The starting design was a 67-residue minibinder against an odorant-binding protein from the gambiae species complex.

Target: MLTIVVATSICLMATASANAPKSLSPELLQQMGQFRSECLRETGTTDEQIEQFNSPQSVQASHELQCYMYCMFRLHNVTRPNGELDLIDVYHAIPKQFNSIALKVLAKCNKSTGPIADACERAYSHHRCWKETEPEHYHLF

Starting design: NNELFEDIKEFVKELVRRVRENNEEEGEDPEAVERELRDIVEDLIQVLRREAGSTPEQERELLELMN

Predicted complex (target, then binder):
Amino acid sequence: MLTIVVATSICLMATASANAPKSLSPELLQQMGQFRSECLRETGTTDEQIEQFNSPQSVQASHELQCYMYCMFRLHNVTRPNGELDLIDVYHAIPKQFNSIALKVLAKCNKSTGPIADACERAYSHHRCWKETEPEHYHLF
Amino acid sequence: NNELFEDIKEFVKELVRRVRENNEEEGEDPEAVERELRDIVEDLIQVLRREAGSTPEQERELLELMN
């Protein structure tokens, strides 16, 4: 949810467009920062790892970063009790102005992760697919 | 084009199942649940049109998944 919202960093791409939406409120950004700090601490992930993953060509993630991705899903309450991503919770968590991009990536990346038992690896599989589908809009917070 | 349509079709099937399952657990208003479902599917049809193009048959098939 918040990862997709951040991935639509329209403000950076919209400096040439006068109509870029104000995509993230100060309150949302503050909450995301709190969850980020918690997940960095829990997983041992570093700011540098997140910055490196946000590089346009990067799709690789250490297991620590994969667990960071899962931690962020968990704190945003978009997982089912069995650890799978809840598509309804993700859709509802994304601001409505990003519905089109969100629905595209959710639809294209909805394939089952049933063979993947590791919850961190499952979270990463979603993030990788989202980044590959919308590289211009994807941002890992 | 056909690949995105198939992806959207499978997503709609899962969406219908999840939305209706959640409604049964929480006792949500059935009319509101169905309106939300319809809105999401219509948005998905627009995604299909924009990204790959669509046929009336494909759009009808997506809408019929809500029945």

All structures and binding outcomes here were computed rather than measured.

Two binder helices lay against a mostly helical target surface. On the first, Phe11 sat among the target's Leu87, Leu106, Ala107 and Asn110, while Leu15 and Val19 met its Ile88. On the second, Ile40 rested on the target's Tyr91 and Leu44 on its Leu103.

## Glu36 to Trp

Glu36, on the binder's second helix, hydrogen-bonded to and lay against the target's His92. With Trp there, affinity was estimated to be far lower than that of the starting design. No reliable binding pose emerged, perhaps because a bulky ring had replaced a hydrogen-bond acceptor.

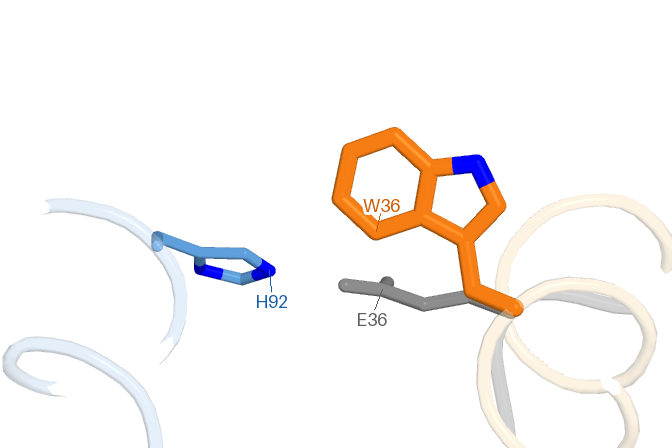
Glu36 to Trp, overlaid on the earlier pose, with the old side chain gray, the new one orange and the target's His92 blue. The close-ups each come from a single predicted structure, whose polar contacts are dashed; the discussion ignores those that don't recur across predictions.

## Phe11 to Trp

The binder's Phe11 touched the target's Leu87, Leu106, Ala107 and Asn110. The prediction judged Trp strongly detrimental. The variant could not be placed with confidence, suggesting that the larger ring suited this patch poorly.

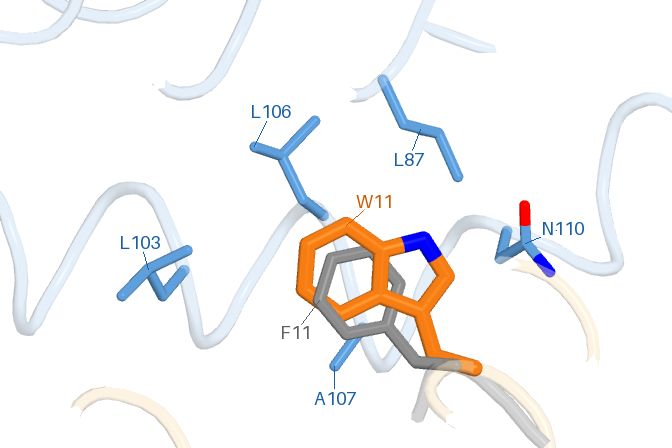
Phe11 to Trp, with target residues Leu87, Leu106, Ala107 and Asn110.

## Glu51 to Gln

Glu51, on the second helix, leaned on the target's Lys104 and formed a salt bridge with it. Introducing Gln produced a predicted loss in binding. The neutral amide only grazed the target's Ser100 and Lys104, and the binder's Glu36 stopped packing against His92. The missing charge pair was the likely cause.

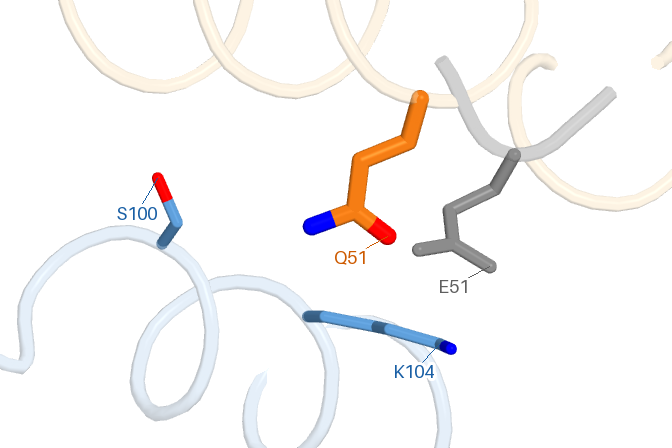
Glu51 to Gln, beside the target's Ser100 and Lys104.

## Asn22 to Arg

Asn22, on the first helix, scarcely reached the target's Arg80. With Arg in its place, binding was expected to improve, and this became the best design so far. Arg22 formed salt bridges with the target's Asp86 and Asp89 and lay on Ile88, so longer reach probably helped. The binder's Arg18 also switched its salt bridge from the target's Glu84 to Asp86, and the binder's Arg17 came near the like-charged Arg80.

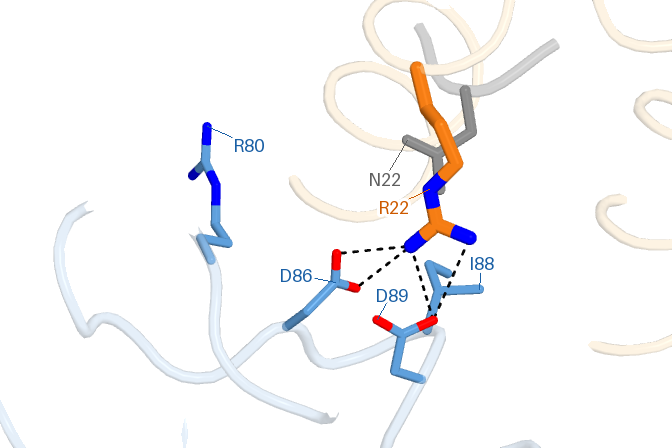
Asn22 to Arg, with target residues Arg80, Asp86, Ile88 and Asp89.

## Phe11 to Trp alongside Arg22

In the design carrying Arg22, Phe11 still occupied the same target patch. With Trp, estimated affinity fell far below that of the best design so far. Trp kept Phe's partners and added the target's Leu103, while the binder's Arg18 hydrogen-bonded to the target's Leu85 backbone. However, binder residues Leu4 and Glu21 lost contacts with the target's Lys108 and Arg80, respectively, so the larger ring may have shifted the helix.

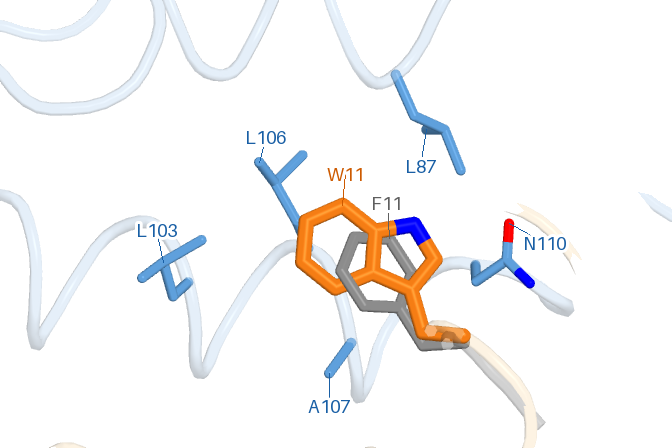
Phe11 to Trp, among the target's Leu87, Leu103, Leu106, Ala107 and Asn110.

## Arg22 to Lys

The binder's Arg22 paired with the target's Asp86 and Asp89 and touched Ile88. Lys was computed to be inconsequential, so Arg stayed. Lys gave up the Ile88 contact but kept both salt bridges, apparently serving as another long side chain.

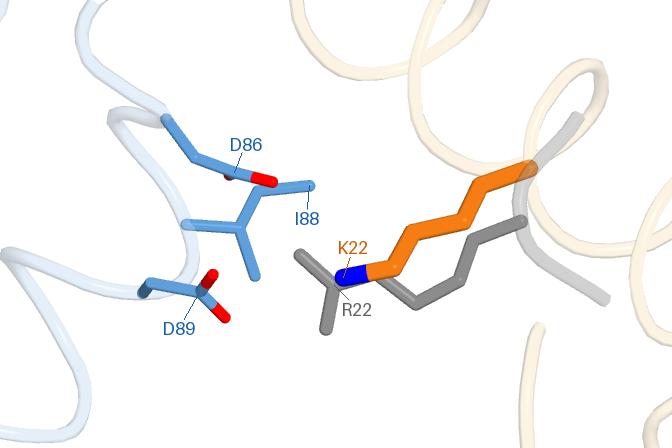
Arg22 to Lys, near the target's Asp86, Ile88 and Asp89.

## Asp43 to Lys

Asp43, on the second helix, hydrogen-bonded to the target's Tyr91 and rested on Leu103. Introducing Lys produced a predicted gain in binding, and the mutation was carried forward. Lys43 only brushed the target's Tyr91, Asn99 and Leu103, so the contacts did not explain the gain.

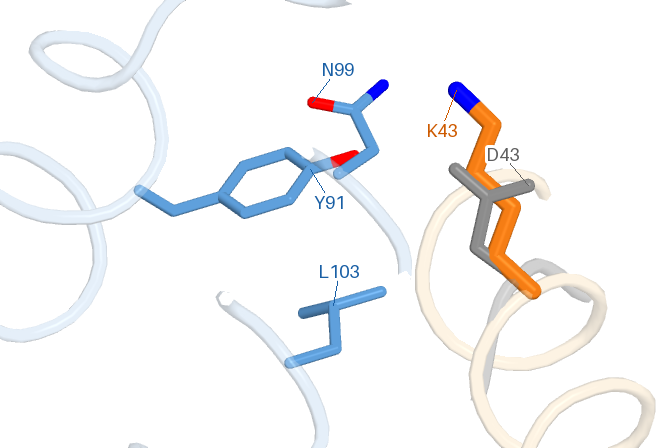
Asp43 to Lys, with target residues Tyr91, Asn99 and Leu103.

## Leu4 to Ile

Leu4, early in the first helix, lay against the target's Lys108. With Ile, binding was expected to stay about the same, and Leu was retained. Ile made the same contact, as seemed reasonable for an equally sized hydrophobic residue.

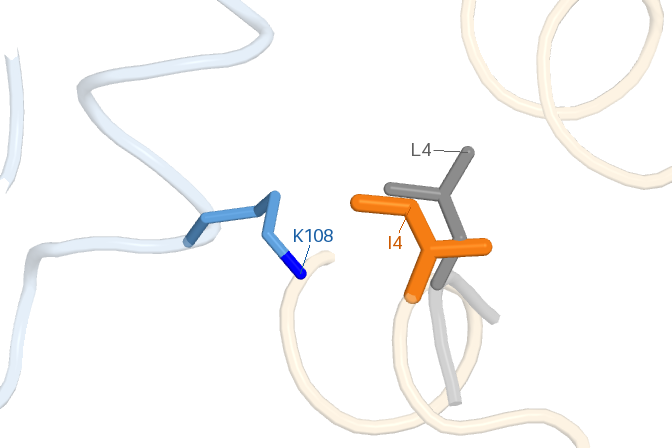
Leu4 to Ile, beside the target's Lys108.

## Arg17 to Trp

Arg17, on the first helix, had no consistent target partner. The Trp variant's estimated affinity was close to that of the best design so far, and it was set aside. Trp found no partner either, which probably explained the indifference.

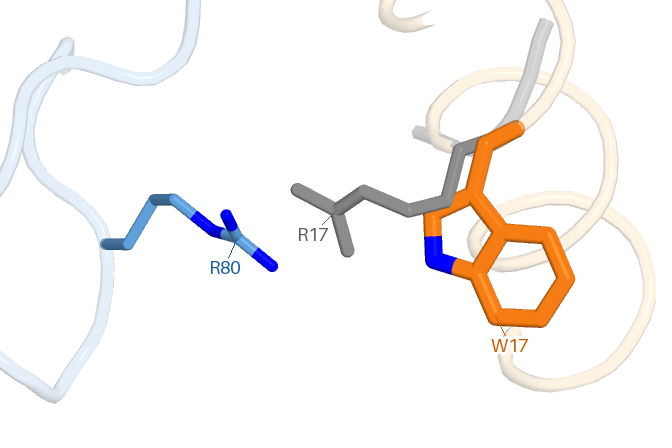
Arg17 to Trp, with the target's Arg80.

## Arg22 to Met

In the best design so far, Arg22 touched the target's Ile88 and paired with Asp89. The prediction rated Met neutral, and Arg remained. Met made no salt bridge and only grazed Ile88, suggesting that length mattered more here than positive charge.

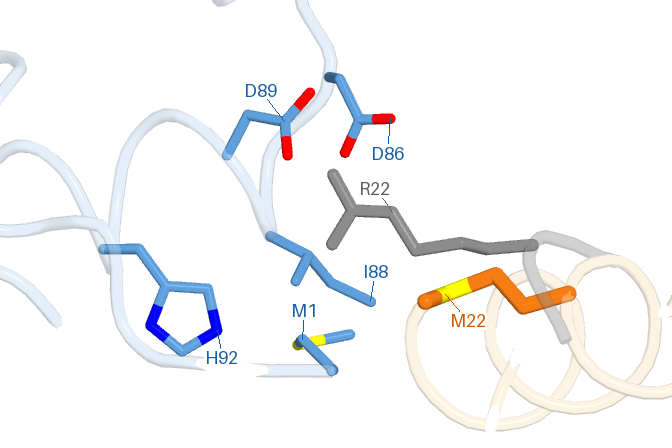
Arg22 to Met, near the target's Asp86, Ile88 and Asp89.

## Val47 to Thr

Val47, on the second helix, sat against the target's Ser100 and Lys104. Introducing Thr produced a loss in modelled binding. Thr kept only the Lys104 contact. Because the two residues are similar in shape, trading a methyl group for a hydroxyl probably cost useful nonpolar packing.

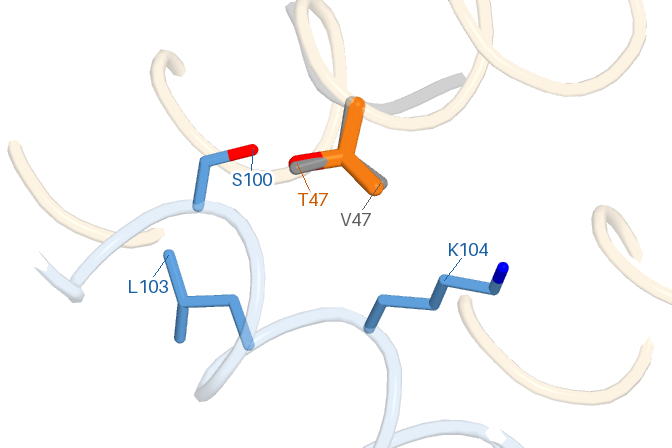
Val47 to Thr, with target residues Ser100, Leu103 and Lys104.

## Arg50 to Ser

Arg50, on the second helix, hydrogen-bonded to the target's Ser100. With Ser substituted, binding was expected to remain similar, and the mutation was not kept. The short side chain made no lasting contact, implying that the hydrogen bond had contributed little.

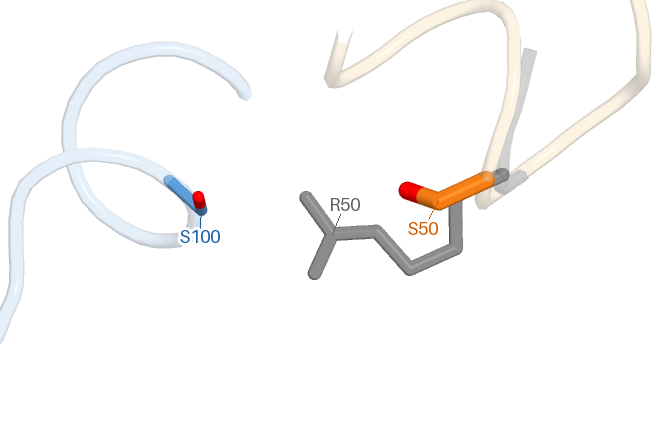
Arg50 to Ser, with the target's Ser100.

## Phe11 to Asp

The binder's Phe11 covered the target's Leu87, Leu106, Ala107 and Asn110. The Asp variant's affinity was estimated to be far lower than that of the best design so far. Its pose was uncertain. A small, charged group was presumably a poor substitute for a ring on this largely hydrophobic surface.

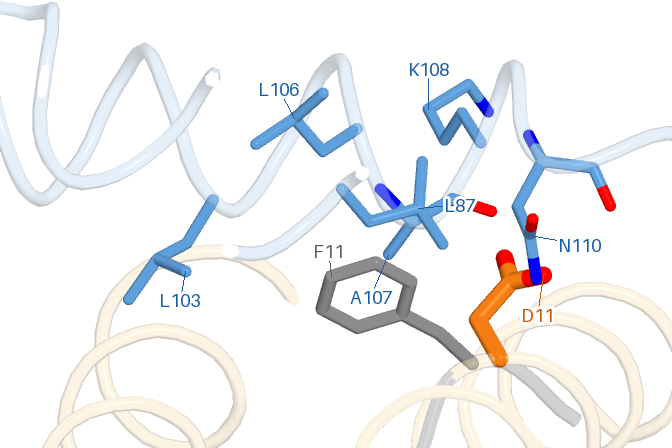
Phe11 to Asp, overlaid on the earlier pose, with the target's Leu87, Leu106, Ala107 and Asn110.

## Arg50 to Glu

Mutating the binder's Arg50 to Glu reversed the charge of the residue bonded to the target's Ser100. The computed verdict was no real change, so Arg stayed. Glu held no stable contact, again suggesting that this position mattered little.

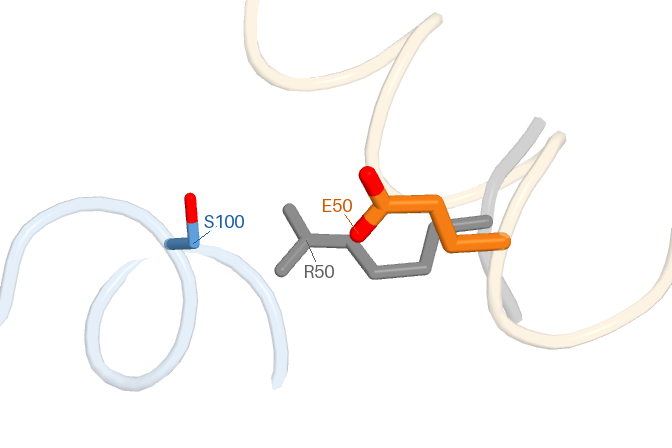
Arg50 to Glu, with the target's Ser100.

## Glu36 to Arg

The binder's Glu36 still hydrogen-bonded to the target's His92. Introducing Arg produced a predicted loss in binding. Arg hardly met His92, and the binder's Arg22 lost its packing against Ile88. Like Trp, Arg cannot accept a hydrogen bond with its side chain, which may explain both losses.

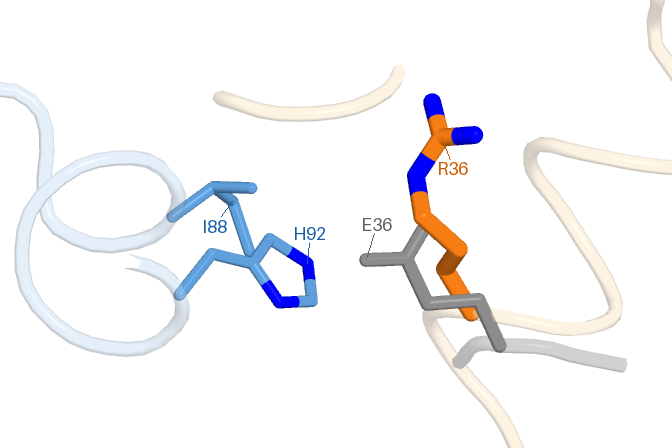
Glu36 to Arg, near the target's Ile88 and His92.

## Asp7 to Lys

Asp7, on the first helix, rested against the target's Lys108. With Lys there, binding was expected to weaken. The contact persisted but now brought two positive side chains together, making repulsion the likely reason.

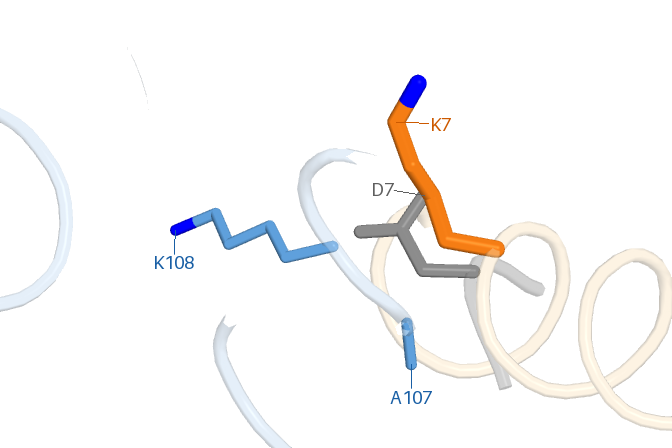
Asp7 to Lys, beside the target's Ala107 and Lys108.

## Glu14 to Tyr

Glu14, on the first helix, only skimmed the target's Leu87 and Asn110. The Tyr variant's estimated affinity exceeded that of the best design so far, and the mutation was kept. Tyr lay against Leu87 and hydrogen-bonded to its backbone, probably extending the hydrophobic contact around the binder's Phe11 while adding a polar anchor.

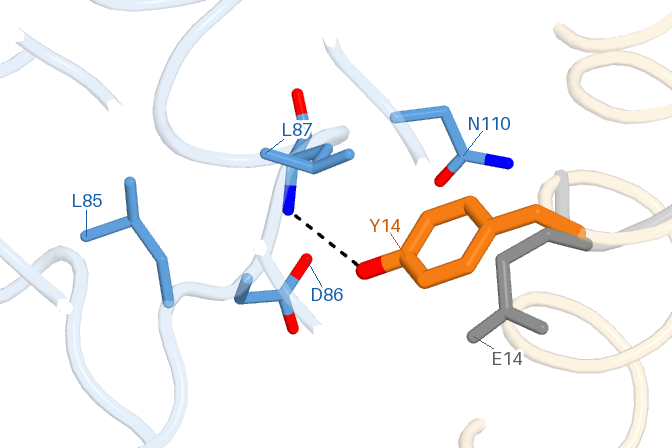
Glu14 to Tyr, with target residues Leu85, Asp86, Leu87 and Asn110.

## Leu4 to Phe

The binder's Leu4 still touched the target's Lys108. The prediction found Phe inconsequential, and Leu stayed. Phe reached the target's Lys104 as well as Lys108, but the binder's Asp7 lost a salt bridge to Lys108, so the changes may have cancelled.

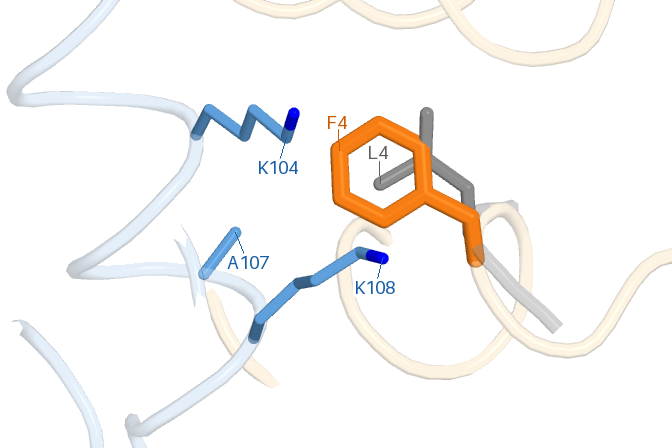
Leu4 to Phe, near the target's Lys104, Ala107 and Lys108.

## What the predictions favored

The best design overall combined Asn22 to Arg, Asp43 to Lys and Glu14 to Tyr. Its interface was modelled with confidence, and its predicted binding was far better than that of the starting design.

Final design: NNELFEDIKEFVKYLVRRVRERNEEEGEDPEAVERELRDIVEKLIQVLRREAGSTPEQERELLELMN

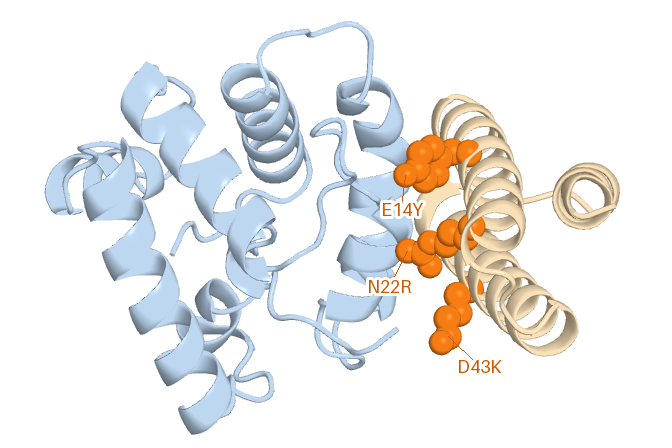
The final complex, with the target pale blue, the binder pale orange and the mutated side chains as orange spheres.

The predictions favored a hydrophobic center with Phe at binder position 11, facing the target's Leu87 and Leu106, and Tyr nearby at 14. Binder residues Leu15, Ile40 and Leu44 also packed against the target, though they were never varied. Around them, the preferred choices were Glu36 opposite the target's His92, nonpolar Val47 and acidic Glu51 opposite its Lys104, and Asp7 opposite its Lys108. Position 22 appeared to need a long side chain, though not necessarily a charged one, and Lys outranked Asp at 43 for unclear reasons. Positions 4, 17 and 50 tolerated the mutations tried.

The predictions argued most strongly against Trp or Asp at 11 and Trp at 36. They also disfavored reversing the charge at 7 or 36, removing it at 51, and placing polar Thr at 47.